# Substitutions in a minibinder against a SnoaL-like protein

The target is a bacterial SnoaL-like domain-containing protein, or possibly one domain of it.

Target sequence: MSHAATAVRPRSTEAVLRNHLRAATVGVDAVMQDYTDRSVLITHDATYCGLPEIRRFFTALFSELPAGFFDAMKINRQEIIGEVAYILWERRPIVSRATDTFVVRNGTILFQTFTSASSD

Starting binder sequence: HREPNFTEEEIELLLSLEKEVKKRMKEGKTAAKVILEEIKKDPKLKEFKKKYVSGIGPVPAMEYYIRVARKLYDERQ

The structures and binding effects described here are model predictions, and experiments could show something different.

1. The binder's Ala61, in its fourth helix, rests against the target's Asp45. After changing alanine 61 to leucine, how well does this binder bind? Probably far less well than the parent, meaning the best design so far, here the starting one. No reliable bound arrangement emerges. A bulky, greasy side chain may fit poorly beside the aspartate's carboxylate.

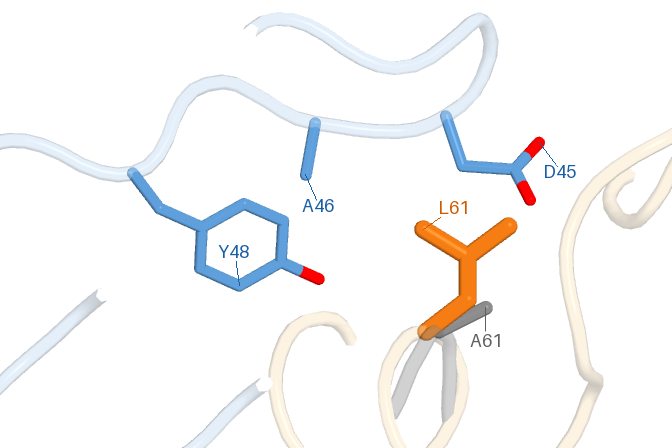
Alanine 61 to leucine, overlaid on the parent's pose near the target's Asp45, Ala46 and Tyr48, with the old side chain gray, the new one orange and target residues blue. Here and below, any dashes link polar atoms that lie close in one sampled model; the text counts only contacts that most of the models share.

2. In the same helix, Glu63 just grazes the target's Ala60. Is there any binding benefit from glutamate 63 to lysine? None: it is a predicted liability, and the binder's placement becomes uncertain. So light a contact explains little, though the reversed charge may be unwelcome near the target helix that carries Arg56.

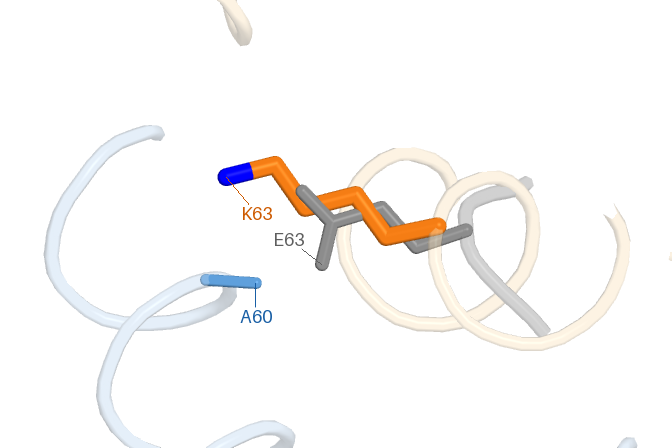
Glutamate 63 to lysine, with the target's Ala60.

3. Gly55, in the binder loop before the fourth helix, brushes the target's His44, Ser116 and Ser118. Will glycine 55 to tyrosine let the binder engage the target more strongly? No, less strongly, by prediction, and without a dependable pose. The loop may lack room for a ring, or need glycine's backbone freedom.

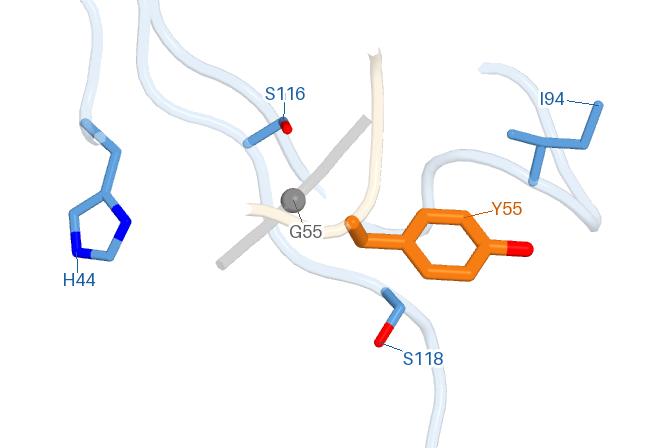
Glycine 55 to tyrosine, with the target's His44, Ile94, Ser116 and Ser118.

4. The binder's Gly57 lightly touches the target's Leu61 and Glu64, Pro58 leans on that same glutamate, and Pro60 nestles against the target's Phe57, Ala60 and Leu61. How does a variant combining glycine 57 to alanine, proline 58 to valine and proline 60 to valine stack up against the parent? Behind it in predicted binding, with no clear docking position. The turn from loop into helix may be distorted, but no single substitution can be blamed.

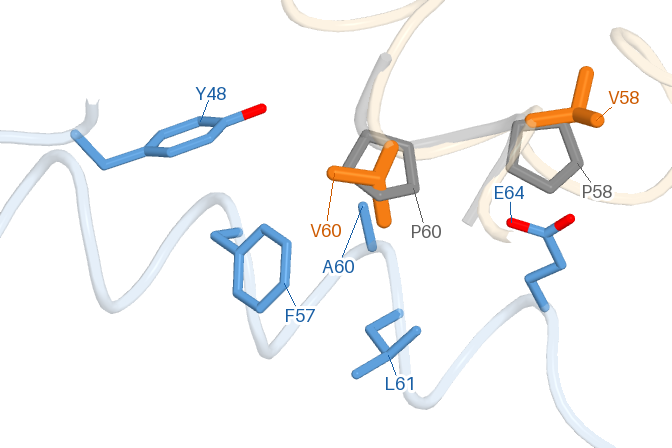
Proline 60 to valine and proline 58 to valine, with the target's Tyr48, Phe57, Ala60, Leu61 and Glu64.

5. Ala32, in the binder's second helix, sits against the target's Ser63. After alanine 32 to valine, how well does the binder bind? Probably less well than before, and the complex is no longer modelled with confidence. Valine's branch may crowd a close approach, and it also suits helices less well than alanine does.

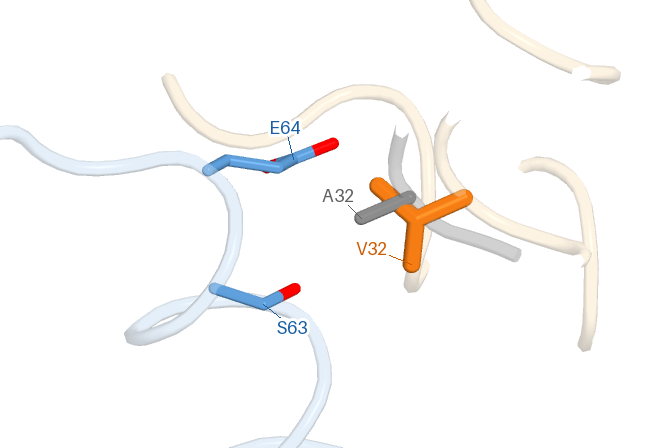
Alanine 32 to valine, with the target's Ser63 and Glu64.

6. Near the start of the binder's fourth helix, Val59 lies against the target's Glu64 and hydrogen-bonds to it through its backbone. Does valine 59 to phenylalanine bring any binding benefit? No, it is expected to be a handicap, and no convincing pose appears. The large ring plausibly keeps the helix end from settling onto the glutamate.

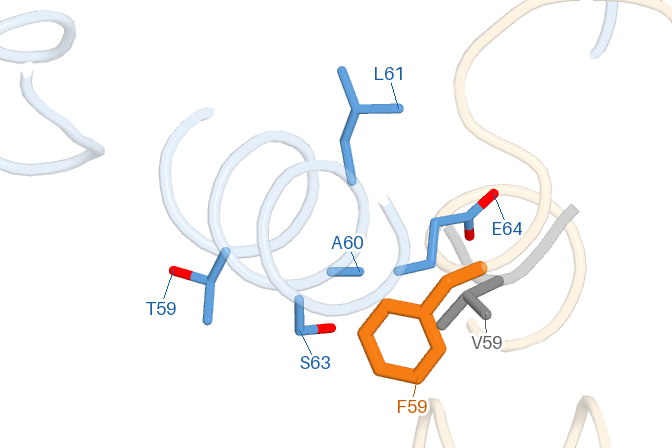
Valine 59 to phenylalanine, overlaid on the parent's pose, with the target's Thr59, Ala60, Leu61, Ser63 and Glu64.

7. The binder's Pro58 opens the fourth helix and presses on the target's Glu64. Will proline 58 to isoleucine strengthen engagement? Yes, predicted binding is far stronger, and this variant becomes the parent. Ile58 keeps the packing and adds a backbone hydrogen bond to Glu64. Nearby, the binder's Ile56 gains contact with the target's Leu61 and stops packing against Ser116. Proline has no backbone NH, so the likely gain is a new donor for the carboxylate, with a nonpolar side chain still lying alongside it.

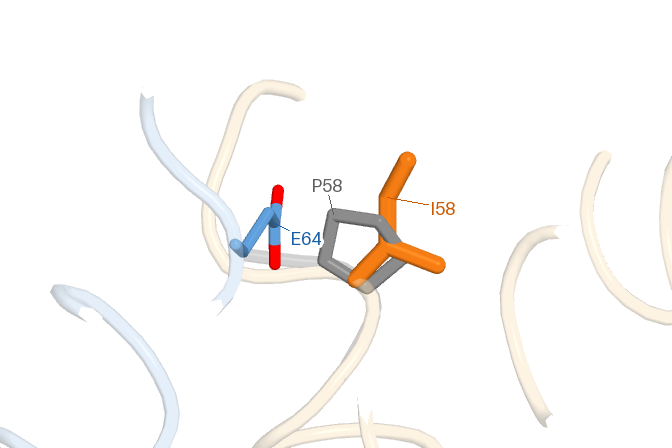
Proline 58 to isoleucine, with the target's Glu64.

8. Arg24, in the binder's first helix, has no lasting contact with the target. Where does the arginine 24 to lysine variant stand against the parent? Behind it in computed binding. The lysine also stays clear of the target and keeps the positive charge, so the contacts do not explain the loss.

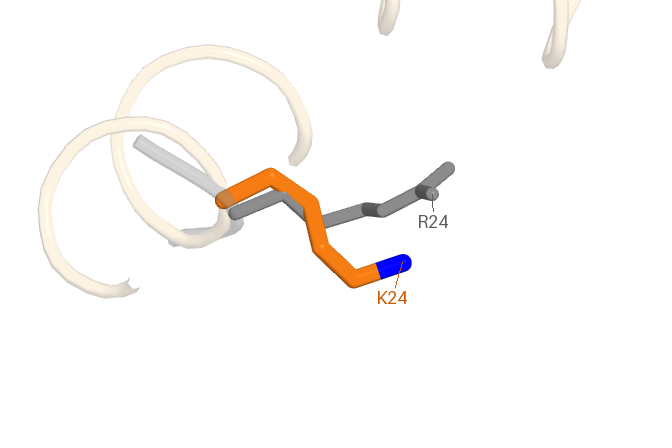
Arginine 24 to lysine, with no target residue close enough to draw.

9. Tyr52, in the binder's third helix, skims the target's Asp45. Val59 contacts the target's Ala60 and Glu64, with its backbone bond to the latter, and Glu63 grazes that alanine. After tyrosine 52 to aspartate, valine 59 to arginine and glutamate 63 to alanine, how well does the binder bind? Probably far less well, with no trustworthy pose. Repulsion from Asp45 and crowding at position 59 are both possible, but this trial cannot separate the causes.

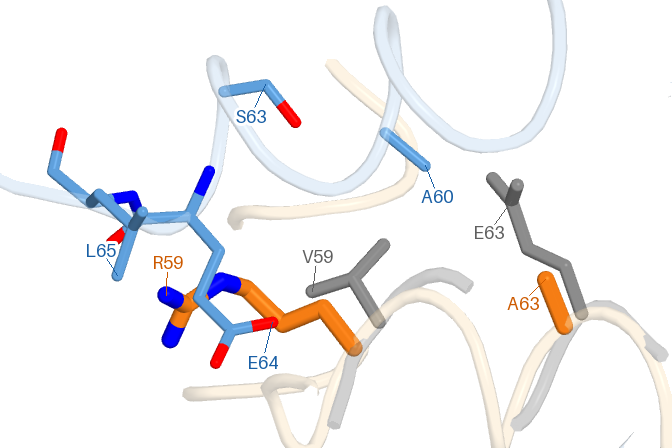
Valine 59 to arginine and glutamate 63 to alanine, overlaid on the parent's pose, with the target's Ala60, Ser63, Glu64 and Leu65.

10. The binder's Ala32 meets the target's Ser63, Gly55 brushes Ser116, Ala117 and Ser118, and Ala61 meets Asp45. Is there any benefit from alanine 32 to lysine, glycine 55 to serine and alanine 61 to glutamine together? None: the predicted cost is large, and the docking becomes unreliable. Each substitution enlarges a small residue facing the target, so crowding is plausible at any of these sites.

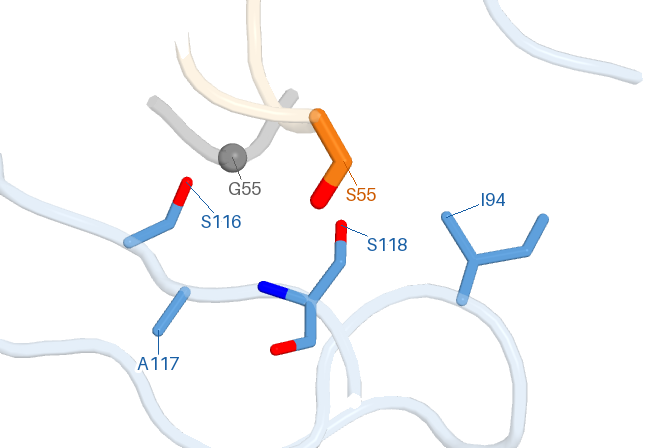
Glycine 55 to serine, overlaid on the parent's pose, with the target's Ile94, Ser116, Ala117 and Ser118.

11. The binder's loop residue Ile56 sits among the target's Leu61, Leu65, Phe69, Val95 and Phe114, and its backbone bonds to Ser116. Val59 lies on the target's Ala60 and Glu64, and Ala61 on Asp45. Will isoleucine 56 to glutamine, valine 59 to histidine and alanine 61 to tyrosine tighten binding? No, it is predicted to be far weaker, and no firm placement is found. A polar amide in a greasy pocket is one suspect, though either new ring could also interfere.

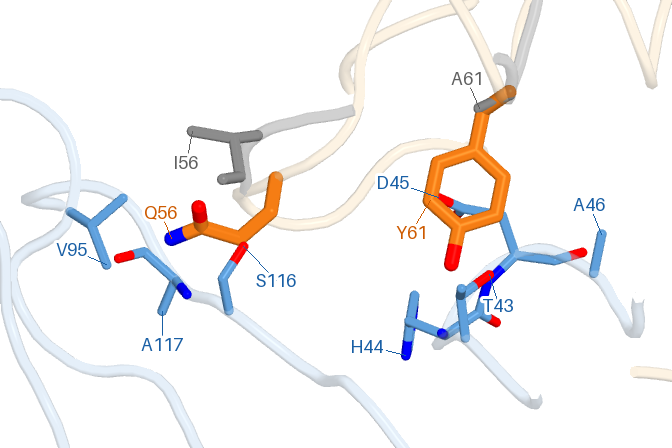
Isoleucine 56 to glutamine and alanine 61 to tyrosine, overlaid on the parent's pose, with the target's Thr43, His44, Asp45, Ala46, Val95, Ser116 and Ala117.

12. His1, at the binder's tip, touches the target's Thr47. Pro60 fits against the target's Phe57, Ala60 and Leu61, and Ala61 against Asp45. How does a variant with histidine 1 to methionine, proline 60 to asparagine and alanine 61 to glutamine compare with the parent? It falls behind in predicted binding. Met1 has no persistent contact, while Gln61 lies against His44 and Asp45. Asn60 touches Phe57 and hydrogen-bonds to its backbone, but no longer packs on the target's Ala60 or Leu61. The binder's Ala32 and Val59 also lose their packing on Ser63 and Glu64, respectively. A looser fit along this target helix may be the cause, though no substitution is isolated.

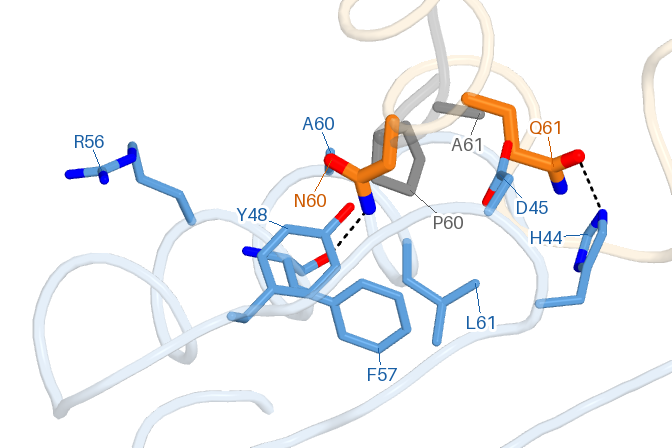
Proline 60 to asparagine and alanine 61 to glutamine, with the target's His44, Asp45, Tyr48, Arg56, Phe57, Ala60 and Leu61.

13. The parent's Ala61 offers a methyl group to the target's Asp45. After alanine 61 to aspartate, how well does the binder bind? Probably far less well than before, and its position on the target is unresolved. Placing one carboxylate beside another is likely to cause repulsion.

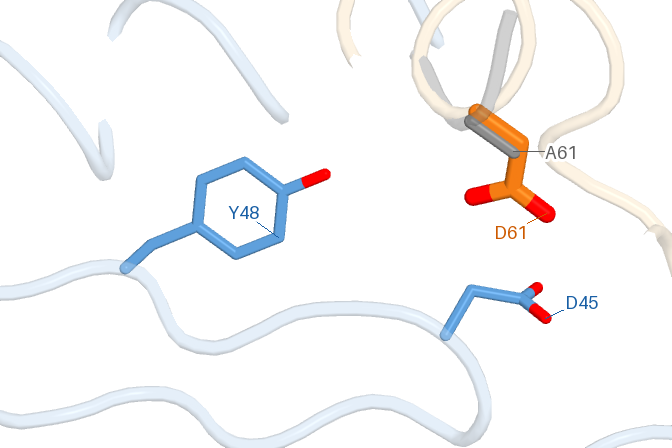
Alanine 61 to aspartate, with the target's Asp45 and Tyr48.

14. The binder's Ile58 both packs against the target's Glu64 and bonds to it through the backbone. Is any binding benefit gained from isoleucine 58 to arginine? No, the prediction is a heavy penalty. Arg58 keeps the backbone bond and forms a salt bridge with Glu64, but the packing disappears. A flexible charge pair, competing with water, seems a poor exchange for isoleucine's nonpolar contact.

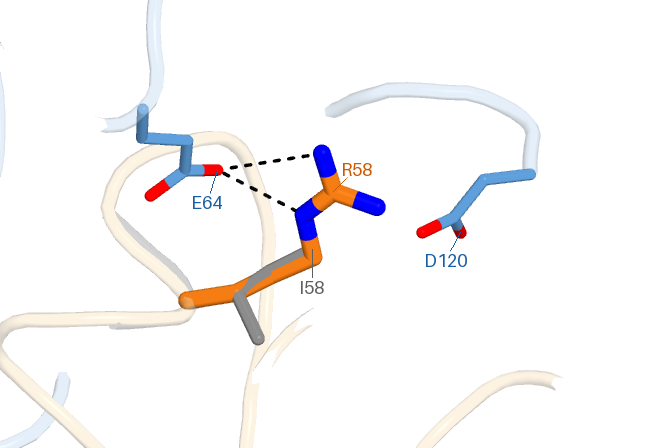
Isoleucine 58 to arginine, with the target's Glu64 and Asp120.

15. The binder's Ile56 occupies the pocket formed by the target's Leu61, Leu65, Phe69, Val95 and Phe114, with its backbone bonded to Ser116. Will isoleucine 56 to arginine make the binder hold on more strongly? No, far less strongly in the model, which yields no credible pose. Burying a charge among nonpolar side chains is costly, and the substitution probably removes a central anchor.

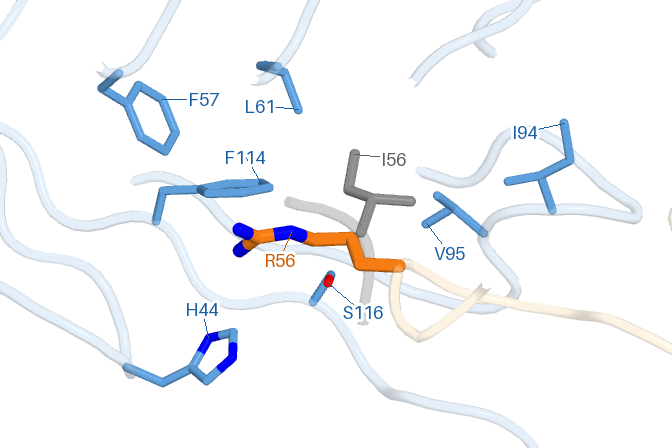
Isoleucine 56 to arginine, with the target's His44, Phe57, Leu61, Ile94, Val95, Phe114 and Ser116.

16. Glu12, in the binder's first helix, has no stable target contact. The loop residue Val53 grazes the target's Asp45, and Ala61 rests on it. How does a variant with glutamate 12 to lysine, valine 53 to isoleucine and alanine 61 to serine measure up? It is ahead in predicted binding and becomes the parent. Lys12 stays off the target, Ile53 brushes His44 and Asp45, and Ser61 hydrogen-bonds to Asp45. The backbones of the binder's Tyr52 and Ser54 now bond to His44, and Gly55 pairs with the backbone of Ser116. A small hydroxyl plausibly suits the aspartate and helps seat the loop, but the credit belongs to the set.

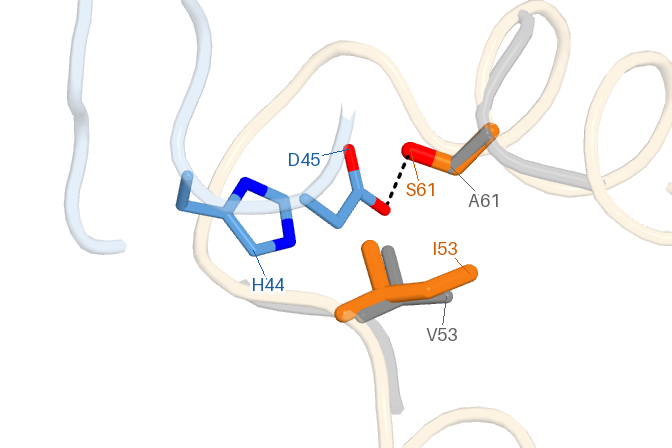
Alanine 61 to serine and valine 53 to isoleucine, with the target's His44 and Asp45.

17. Phe6, in the loop at the binder's beginning, makes no consistent contact with the target. After phenylalanine 6 to leucine, how well does the binder bind? Probably better than before, so this variant becomes the parent. Leu6 does not engage the target either, leaving the gain unexplained by interface contacts.

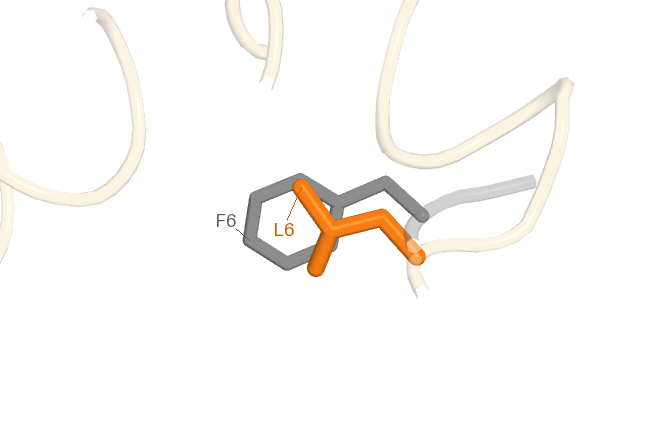
Phenylalanine 6 to leucine, with no target residue close enough to draw.

18. The binder's Glu63 still only skims the target's Ala60. Does binding benefit from glutamate 63 to arginine? No, it is a predicted drawback. Arg63 keeps no regular contact with the target. Since lysine also hurts here, positive charge or the loss of the acid may be responsible, although no direct contact shows this.

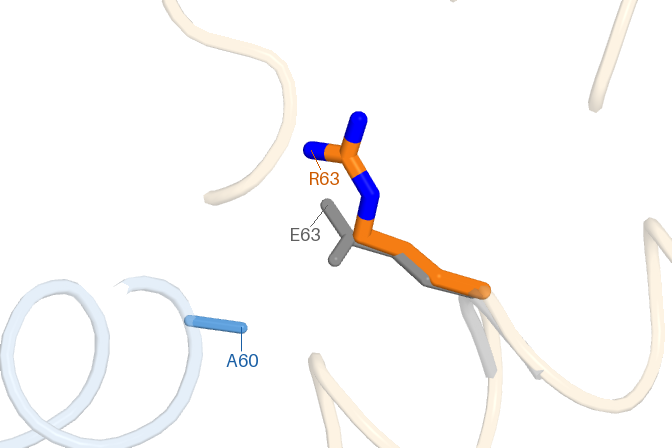
Glutamate 63 to arginine, with the target's Ala60.

The best design overall comes from trial 17. It carries phenylalanine 6 to leucine, glutamate 12 to lysine, valine 53 to isoleucine, proline 58 to isoleucine and alanine 61 to serine. Its interface is modelled with confidence, and its predicted binding is far better than the starting design's.

Final binder sequence: HREPNLTEEEIKLLLSLEKEVKKRMKEGKTAAKVILEEIKKDPKLKEFKKKYISGIGIVPSMEYYIRVARKLYDERQ

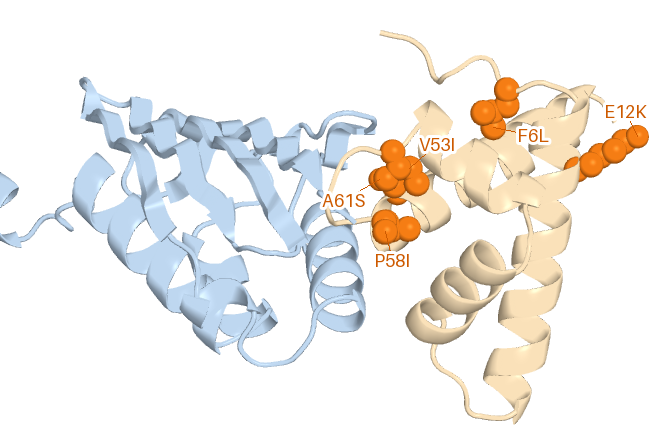
The final complex, with the target pale blue, the binder pale orange and side chains that differ from the start as orange spheres.

For this target, the predictions favor a hydrophobic anchor, isoleucine at binder position 56, in the pocket lined by the target's Leu61, Leu65, Phe69, Val95 and Phe114. Around it, backbone hydrogen bonds tie binder residues 52 and 54 to His44, and residues 55 and 56 to Ser116, with glycine preferred at 55.

They also favor a helix start that presents its backbone, at binder positions 57 to 59, to the target's Glu64. Isoleucine suits 58 and valine suits 59, while the binder's Pro60 covers the target's Phe57, Ala60 and Leu61. Beside the target's Asp45, position 61 appears to need a small side chain. In the best design it is serine, which shares the aspartate with a hydrogen bond from the binder's Tyr65. On the flanks, the binder's Ala32 fits against Ser63 and its Tyr64 against Ala46.

The predictions disfavor arginine at binder positions 56 and 58, even when it makes a salt bridge at 58. They also weigh against added bulk at 32, 55 and 59, leucine or aspartate at 61, and positive charge at 63.